Client: Which surface does my minibinder cover on this Deinococcus 1-acyl-sn-glycerol-3-phosphate acyltransferase?

The target sequence is MHPLLSRLARLGLRLAGWTTEGERPDAQKYVLIAAPHTSDADFFTMVGGAWALGIAPKFMVKSSLFKGPVGLLMRALGGIPIAREARSDVVGQSCAEFARQAQLVVALLPKGTRRFTPHWKSGFYVLARRADVPVVLLSADYTRRVVRISGELTLTGEVEADMDVIRAFFAGVQGKRPEQNDVVRLASEVGE

The starting binder is MEEDDFDEFFKELSKYVGKDDAKVLIKVMKLIIKSADGGEDKEKKILAAVFFVYAYLKVFIFQ

Here is the predicted structure of the unmutated complex.
């Protein structure tokens, strides 16, 4: 990322009363996951925080959003179009993109919705394992007004152990609507 | 203060877009930020202004 772009984002965060904690990982390829997700503001705080840290994340967006000026905006912000018929193979396409690119950060919101849900989707876990890339964690804490980034987490395949590390990172983080915070748990971890 | 932060950014921005265009971009950012004062969505509005300038630089300057 060009240094001017990260300076612009850092200026914006400071004007909004936000700061960053942690340093950009050295890895050139990883899956970036962000939480808690409870509001529309999260797009701005999380992506703005990533930019301030010198990270230009990519994210999958419906191809219908890439028409006209909106499409130009989406690409500039890191959107990658995904065709309707290709949606069943998002992990495979993302894996192929990781194989082709020397540098790539794919960002995901594992909760998938702003509303309360009893668990996370597992797509980030499957993707990181298949593409053989680490996971990096990003939190936006609205009480502290801090965007925090983790180091690189290599998933072992021991789901509960991997998720225990992830849960520890997000522990105590307050979303904009804390009553709707993520439950940091995969469906595959539910024993009942 | 905030004025010093804009001055630093203005100096860097001017290297890429020229002084006249940099003044316009900074003025637009300041106007959007001023309109956000005291609102519930202050962080969203401020960062939306930042996202607009970011997209402009990505499309027309840095690609």
């Amino acid at each position: 990322m060009h240094p001017l772009l990260s300076r612009l984002a850092r200026l914006g965060l400071r004007l909004a009363g936000w700061t960053t904690e942690g340093e950009r990982p050295d890895a050139q390829k990883y899956v970036l996951i962000a939480a808690p997700h409870t509001s529309d503001a999260d797009f701005f705080t999380m992506v703005g925080g990533a930019w301030a840290l010198g990270i230009a994340p990519k994210f999958m967006v419906k191809s219908s959003l890439f028409k006209g000026p909106v499409g130009l905006l989406m690409r500039a912000l890191g959107g990658i179009p995904i065709a309707r018929e290709a949606r069943s193979d998002v992990v495979g396409q993302s894996c192929a993109e990781f194989a082709r690119q020397a540098q790539l950060v794919v960002a995901l919101l594992p909760k998938g919705t702003r509303r309360f849900t009893p668990h996370w989707k597992s797509g980030f876990y499957v993707l990181a394992r298949r593409a053989d890339v680490p996971v990096v964690l990003l939190s936006a804490d609205y009480t502290r007004r801090v965007v925090r980034i983790s180091g690189e987490l290599t998933l072992t395949g021991e789901v509960e152990a991997d998720m225990d590390v992830i849960r520890a990172f997000f522990a105590g983080v307050q979303g904009k609507r804390p009553e709707q915070n993520d439950v940091v748990r995969l469906a595959s971890e539910v024993g009942e | 203060m905030e004025e010093d932060d804009f001055d630093e950014f203005f100096k860097e921005l001017s290297k890429y877009v020229g002084k006249d265009d940099a003044k316009v971009l900074i003025k637009v950012m300041k106007l959007i930020i001023k309109s956000a004062d005291g609102g519930e969505d202050k962080e969203k509005k401020i960062l939306a202004a930042v996202f607009f300038v970011y997209a402009y630089l990505k499309v027309f300057i840095f690609q």

Consultant: A largely hydrophobic, helical surface. The binder's third helix lies across target Leu5, Leu8, Gly12, Phe44 and Trp51, while its first helix meets target Leu4, Leu11 and Leu15 and forms salt bridges with Arg7 and Arg14. All structures and binding effects here are computed estimates that only experiments could confirm. Each design is compared with the reference, the best binder so far, beginning with your starting sequence.

Client: What happens if I swap binder Tyr54 to Phe?

Consultant: Computed binding goes down sharply. Both rings, in the third helix, sit against target Met1, Leu5 and Trp51, so the local contacts don't explain the loss. The missing hydroxyl may matter, although no hydrogen bond from it to the target is apparent.

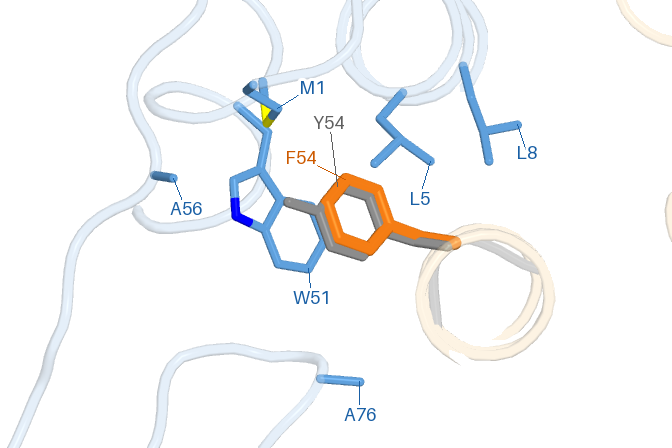
Binder Tyr54 to Phe near target Met1, Leu5 and Trp51, with the old side chain gray, the new one orange and target residues blue. Here and below, any dashes link polar atoms that lie close in one sampled model; some don't hold up in repeat predictions, and the text doesn't count them.

Client: How about Ile46 to Met together with Val59 to Met?

Consultant: That design ranks far lower. In the third helix, Ile46 covers target Gly12, Leu15 and Ala16, and Met keeps the latter two but leaves Gly12. Position 59 touches target Leu72 either way. A poorer fit at 46 is plausible, but either swap could be responsible.

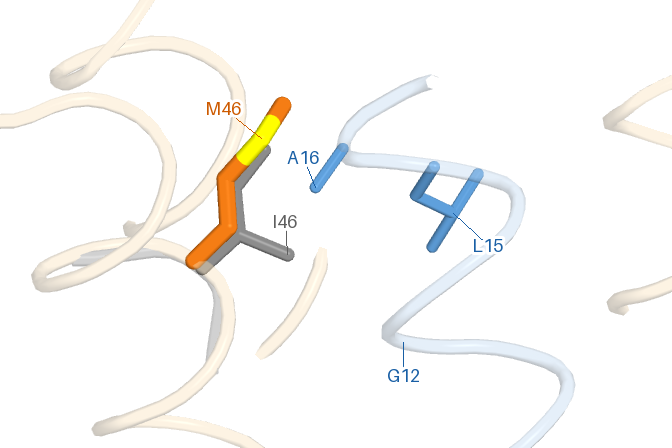
Binder Ile46 to Met beside target Gly12, Leu15 and Ala16.

Client: And Ile46 to Leu alone?

Consultant: It is predicted to destabilize the complex greatly. Leu reaches only target Ala16, giving up Gly12 and Leu15. Since Leu and Ile are the same size, shape is the likely issue: Ile branches close to the backbone, which may let it fill the shallow hollow over the glycine that both Leu and Met miss.

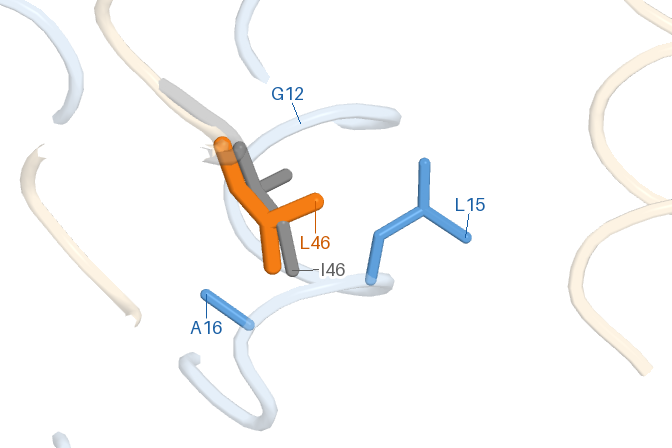
Binder Ile46 to Leu with target Gly12, Leu15 and Ala16.

Client: What about Tyr54 to Val with Lys58 to Gln?

Consultant: The pair gives a large predicted loss. Val54 keeps target Leu5 and Trp51 but no longer reaches Met1, and Gln58, a turn further along, keeps Leu5 but loses Ala76. Binder Phe6 also comes away from target Leu11 and Leu15. Thinner hydrophobic coverage may be the cause, though the two swaps can't be separated.

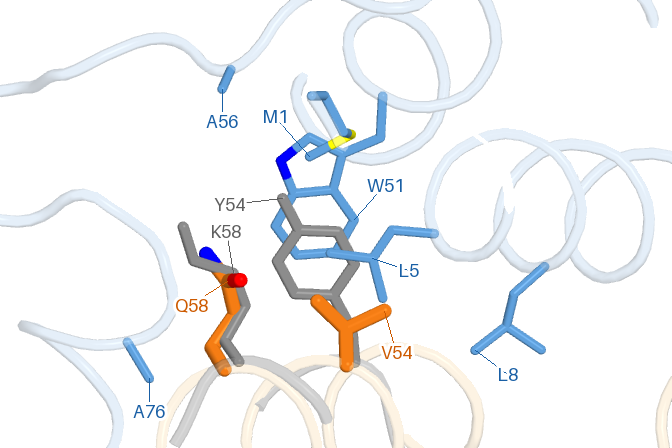
Binder Tyr54 to Val and Lys58 to Gln near target Met1, Leu5, Trp51 and Ala76.

Client: Does changing the binder's own Met1 to Ser do anything?

Consultant: It ranks higher and becomes the reference. Neither residue makes a lasting target contact from this terminal loop, and binder Tyr16 even loses its hydrogen bond to target His2, so the contacts offer no explanation. Ser may simply suit an exposed position at the start of a helix.

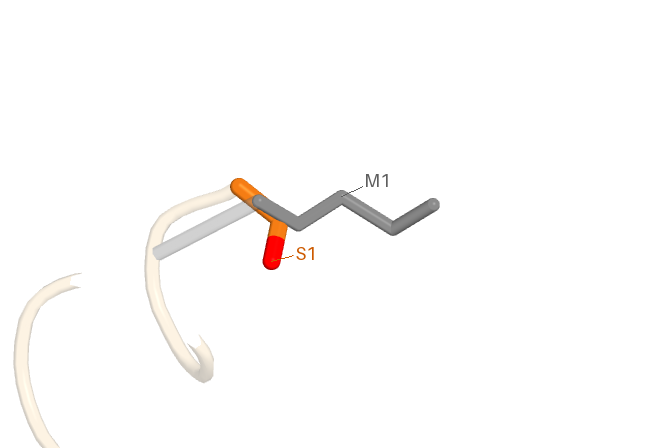
Binder Met1 to Ser, with no target residue close enough to be drawn.

Client: What does Leu57 to Gln do?

Consultant: The modelled interface deteriorates badly. Leu57, in the third helix, rests on target Leu5, whereas with Gln the binder can't be placed reliably at all. I infer that a polar amide is a poor partner for this leucine-rich patch, where it would shed water with little to hydrogen-bond to in return.

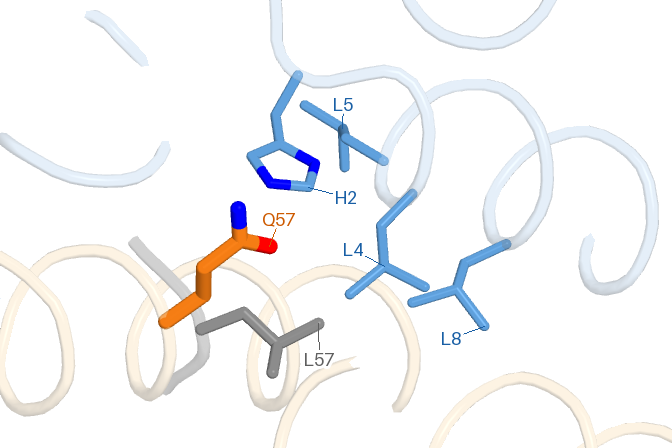
Binder Leu57 to Gln near target His2, Leu4, Leu5 and Leu8.

Client: And Phe51 to Tyr?

Consultant: Computed binding falls steeply. Phe51, midway along the third helix, nestles among target Phe43, Phe44, Val47, Gly48, Trp51 and Leu77. Tyr forms hydrogen bonds to the backbone of target Phe44 and Gly48 but loses Phe43, Val47 and Leu77. Accommodating the hydroxyl seems to cost more hydrophobic packing than those bonds repay.

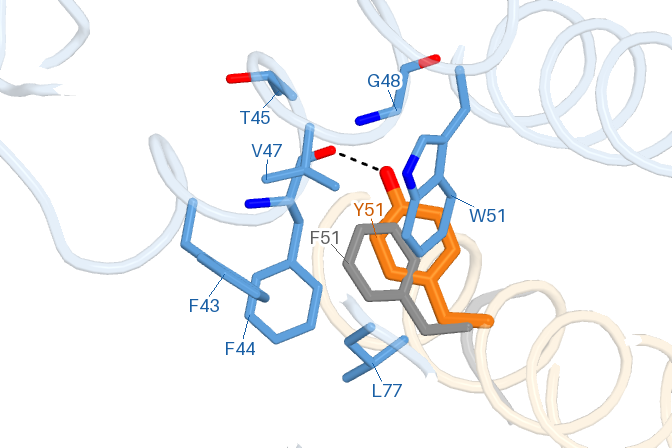
Binder Phe51 to Tyr among target Phe43, Phe44, Val47, Gly48, Trp51 and Leu77.

Client: Suppose I swap both Glu43 and Lys58 to Ile?

Consultant: That is predicted to stabilize the complex, and both swaps join Ser1 in the reference. Early in the third helix, Glu43 touches target Tyr142 and forms a salt bridge with Lys176; Ile instead settles against Ala16, Trp18 and Thr45. Ile58 keeps target Ala76 but lets go of Leu5. The new nonpolar packing may outweigh an exposed salt bridge, but the credit belongs to the pair.

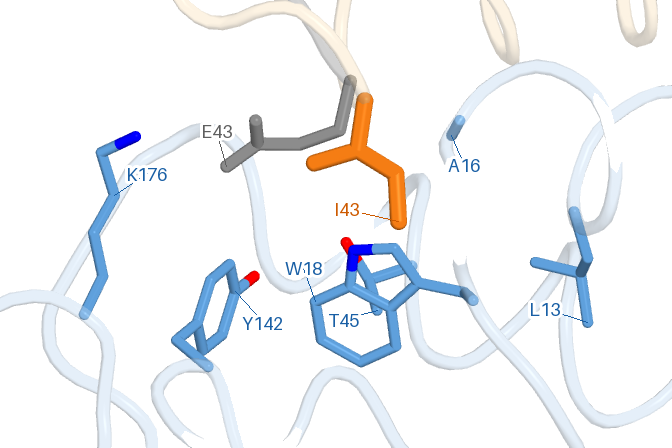
Binder Glu43 to Ile with target Ala16, Trp18, Thr45, Tyr142 and Lys176.

Client: How does Glu2 to Ile with Phe62 to Ser fare?

Consultant: It ranks far below the reference. Position 2, at the start of the first helix, touches target Leu15 before and after. Phe62, at the end of the third, covers target His2, Leu4 and Leu5, while Ser has no stable hold on the target. Losing that ring is the likelier cause, though Ile2 could contribute.

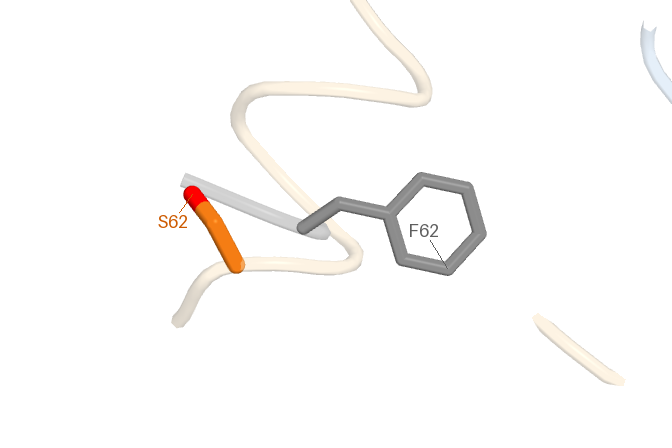
Binder Phe62 to Ser, with the old binder laid onto the new pose and no target residue near enough to draw.

Client: What about Ile58 to Val?

Consultant: Computed binding is essentially unchanged, so the reference keeps Ile. Val still meets target Ala76 and also touches Leu5. Both are branched and nonpolar, and Ile's extra carbon appears to matter little here.

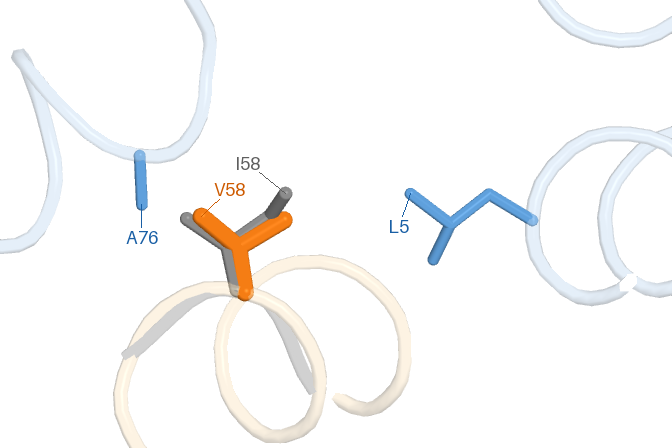
Binder Ile58 to Val beside target Leu5 and Ala76.

Client: And Asp5 to Asn?

Consultant: The result is a large predicted loss. Asp5, in the first helix, forms a salt bridge with target Arg14, whereas neutral Asn lies against Leu15 instead. Binder Glu8 takes up a bridge to that arginine without rescuing the design. As Asp and Asn are nearly the same shape, the negative charge at this exact spot probably matters.

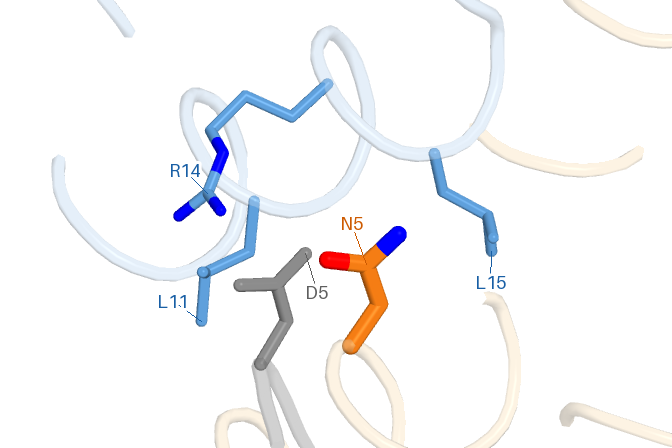
Binder Asp5 to Asn near target Leu11, Arg14 and Leu15.

Client: What if Phe9 goes to Ala and Tyr54 to Met?

Consultant: The modelled interface deteriorates severely. From the first helix, Phe9 spans target Leu4, Arg7, Leu8 and Leu11, while Ala only grazes Leu8 and Leu11. Met54 keeps target Leu5 and Trp51, trading Met1 for Leu8 and Ala9. The space left by the Phe9 ring may hurt, but so may removing Tyr54, given the result with Phe there.

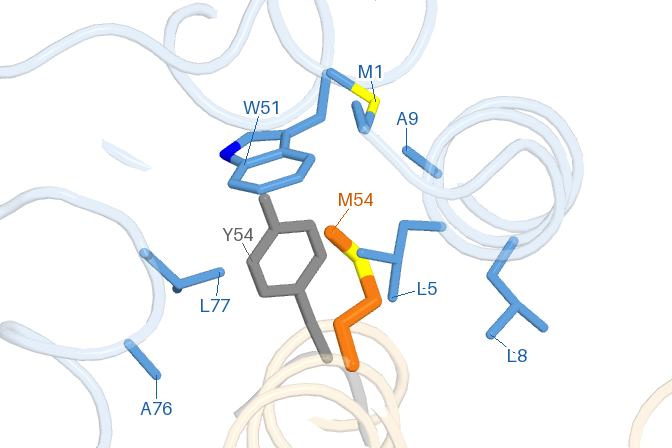
Binder Tyr54 to Met among target Met1, Leu5, Leu8, Ala9 and Trp51.

Client: How about Lys44 to Leu with Phe62 to His?

Consultant: Together they are predicted to destabilize the complex greatly. In the reference, third-helix Lys44 lies along target Ala41 and Phe44, and Phe62 covers His2, Leu4 and Leu5. The new design has no dependable binding arrangement to inspect. Leu may lack the lysine's reach and solvent-friendly tip, or His may be too polar for the leucines.

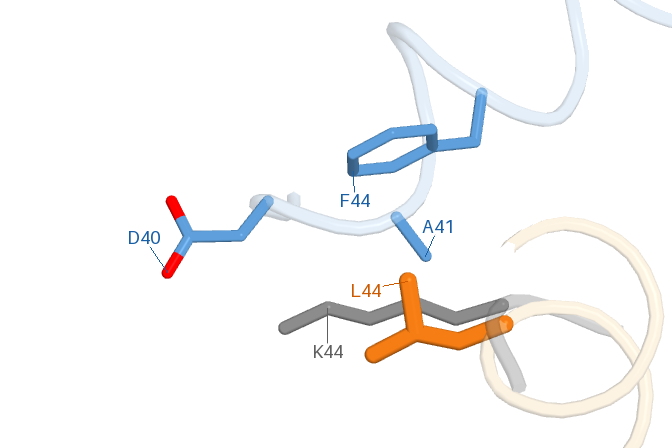
Binder Lys44 to Leu near target Asp40, Ala41 and Phe44.

Client: And Phe9 to Pro with Ala48 to Lys?

Consultant: Computed binding drops a long way, and the binder's position again becomes uncertain. Pro removes the ring covering target Leu4, Leu8 and Leu11 and could kink the first helix. Ala48, in the third helix, only brushes target Phe44, but Lys would bring bulk and charge next to that hydrophobic surface. Either might be enough.

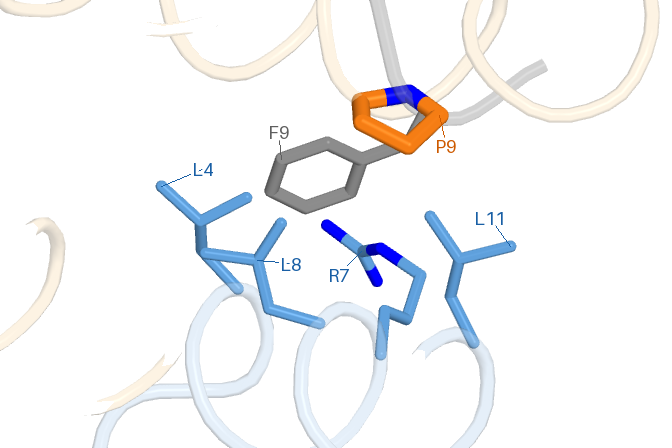
Binder Phe9 to Pro beside target Leu4, Arg7, Leu8 and Leu11.

Client: What comes of Glu2 to Asp with Leu47 to Met?

Consultant: This is a predicted gain, and both swaps enter the reference. Asp2 keeps the acidic charge and the contact with target Leu15. In the third helix, Leu47 touches target Gly12, Leu13 and Phe44, and Met exchanges Leu13 for Gly48. Its flexible, unbranched chain may fit better between the two glycines, although neither swap is tested alone.

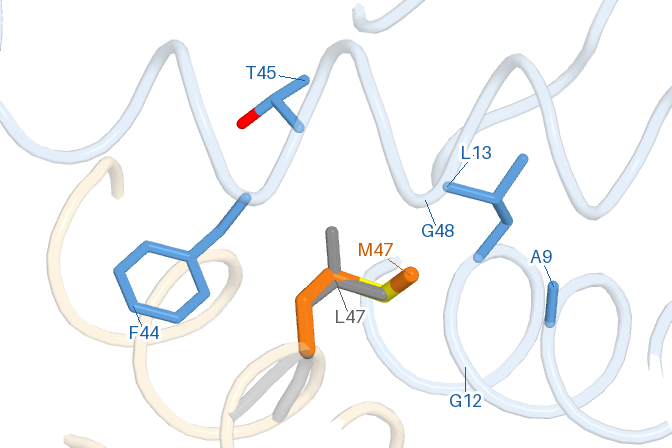
Binder Leu47 to Met among target Gly12, Leu13, Phe44 and Gly48.

Client: What about Asp5 to Ala with Phe62 to Leu?

Consultant: The design ranks much lower and is set aside. Like Asn, Ala5 gives up the salt bridge to target Arg14 and touches Leu15, with binder Glu8 again taking over the bridge. Leu62 keeps target His2 but loses Leu4 and Leu5. The missing charge and the smaller hydrophobic cover could both contribute.

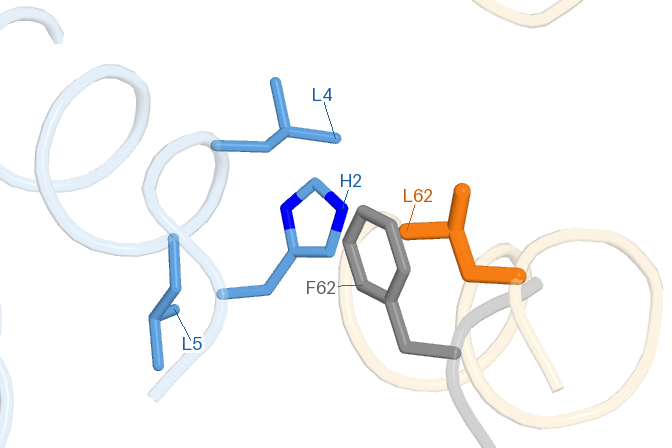
Binder Phe62 to Leu near target His2, Leu4 and Leu5.

Client: Which design is best overall, and what does this target want from a binder?

Consultant: The best carries Met1 to Ser, Glu2 to Asp, Glu43 to Ile, Leu47 to Met and Lys58 to Ile. It ranks far higher than the start, with a confidently modelled interface.

Its sequence is SDEDDFDEFFKELSKYVGKDDAKVLIKVMKLIIKSADGGEDKIKKIMAAVFFVYAYLIVFIFQ

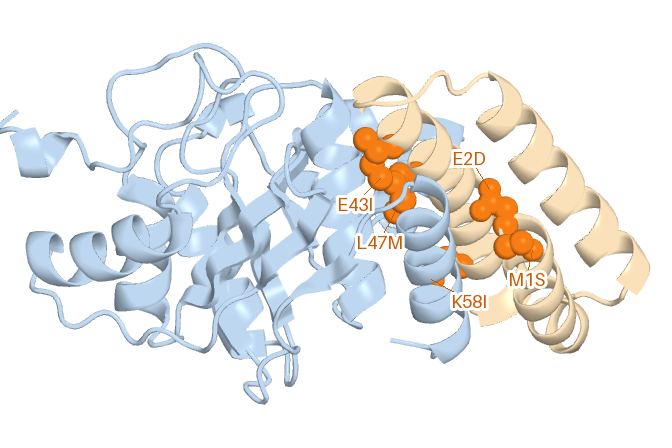
The whole final complex, with the target pale blue, the binder pale orange and side chains that differ from the start as orange spheres.

Consultant: The predictions favor a closely fitted, mostly hydrophobic third helix. That means binder Ile46 over target Gly12, Phe51 in the pocket by Phe44 and Trp51, and Tyr54 and Leu57 against Leu5. They also favor Ile43 toward target Trp18, Met47 toward Gly48 and Ile58 by Ala76, though each arrives with a second swap, and Val does about as well at 58.

On the first helix, they favor acidic Asp5 opposite target Arg14. Binder Phe9 and Phe62 look worth keeping over the target's N-terminal leucines, on evidence from paired swaps only. Avoid polar groups at binder positions 51 and 57, a neutral residue at 5, and the assumption that a similar side chain will do: even Ile46 to Leu and Tyr54 to Phe bring large predicted losses.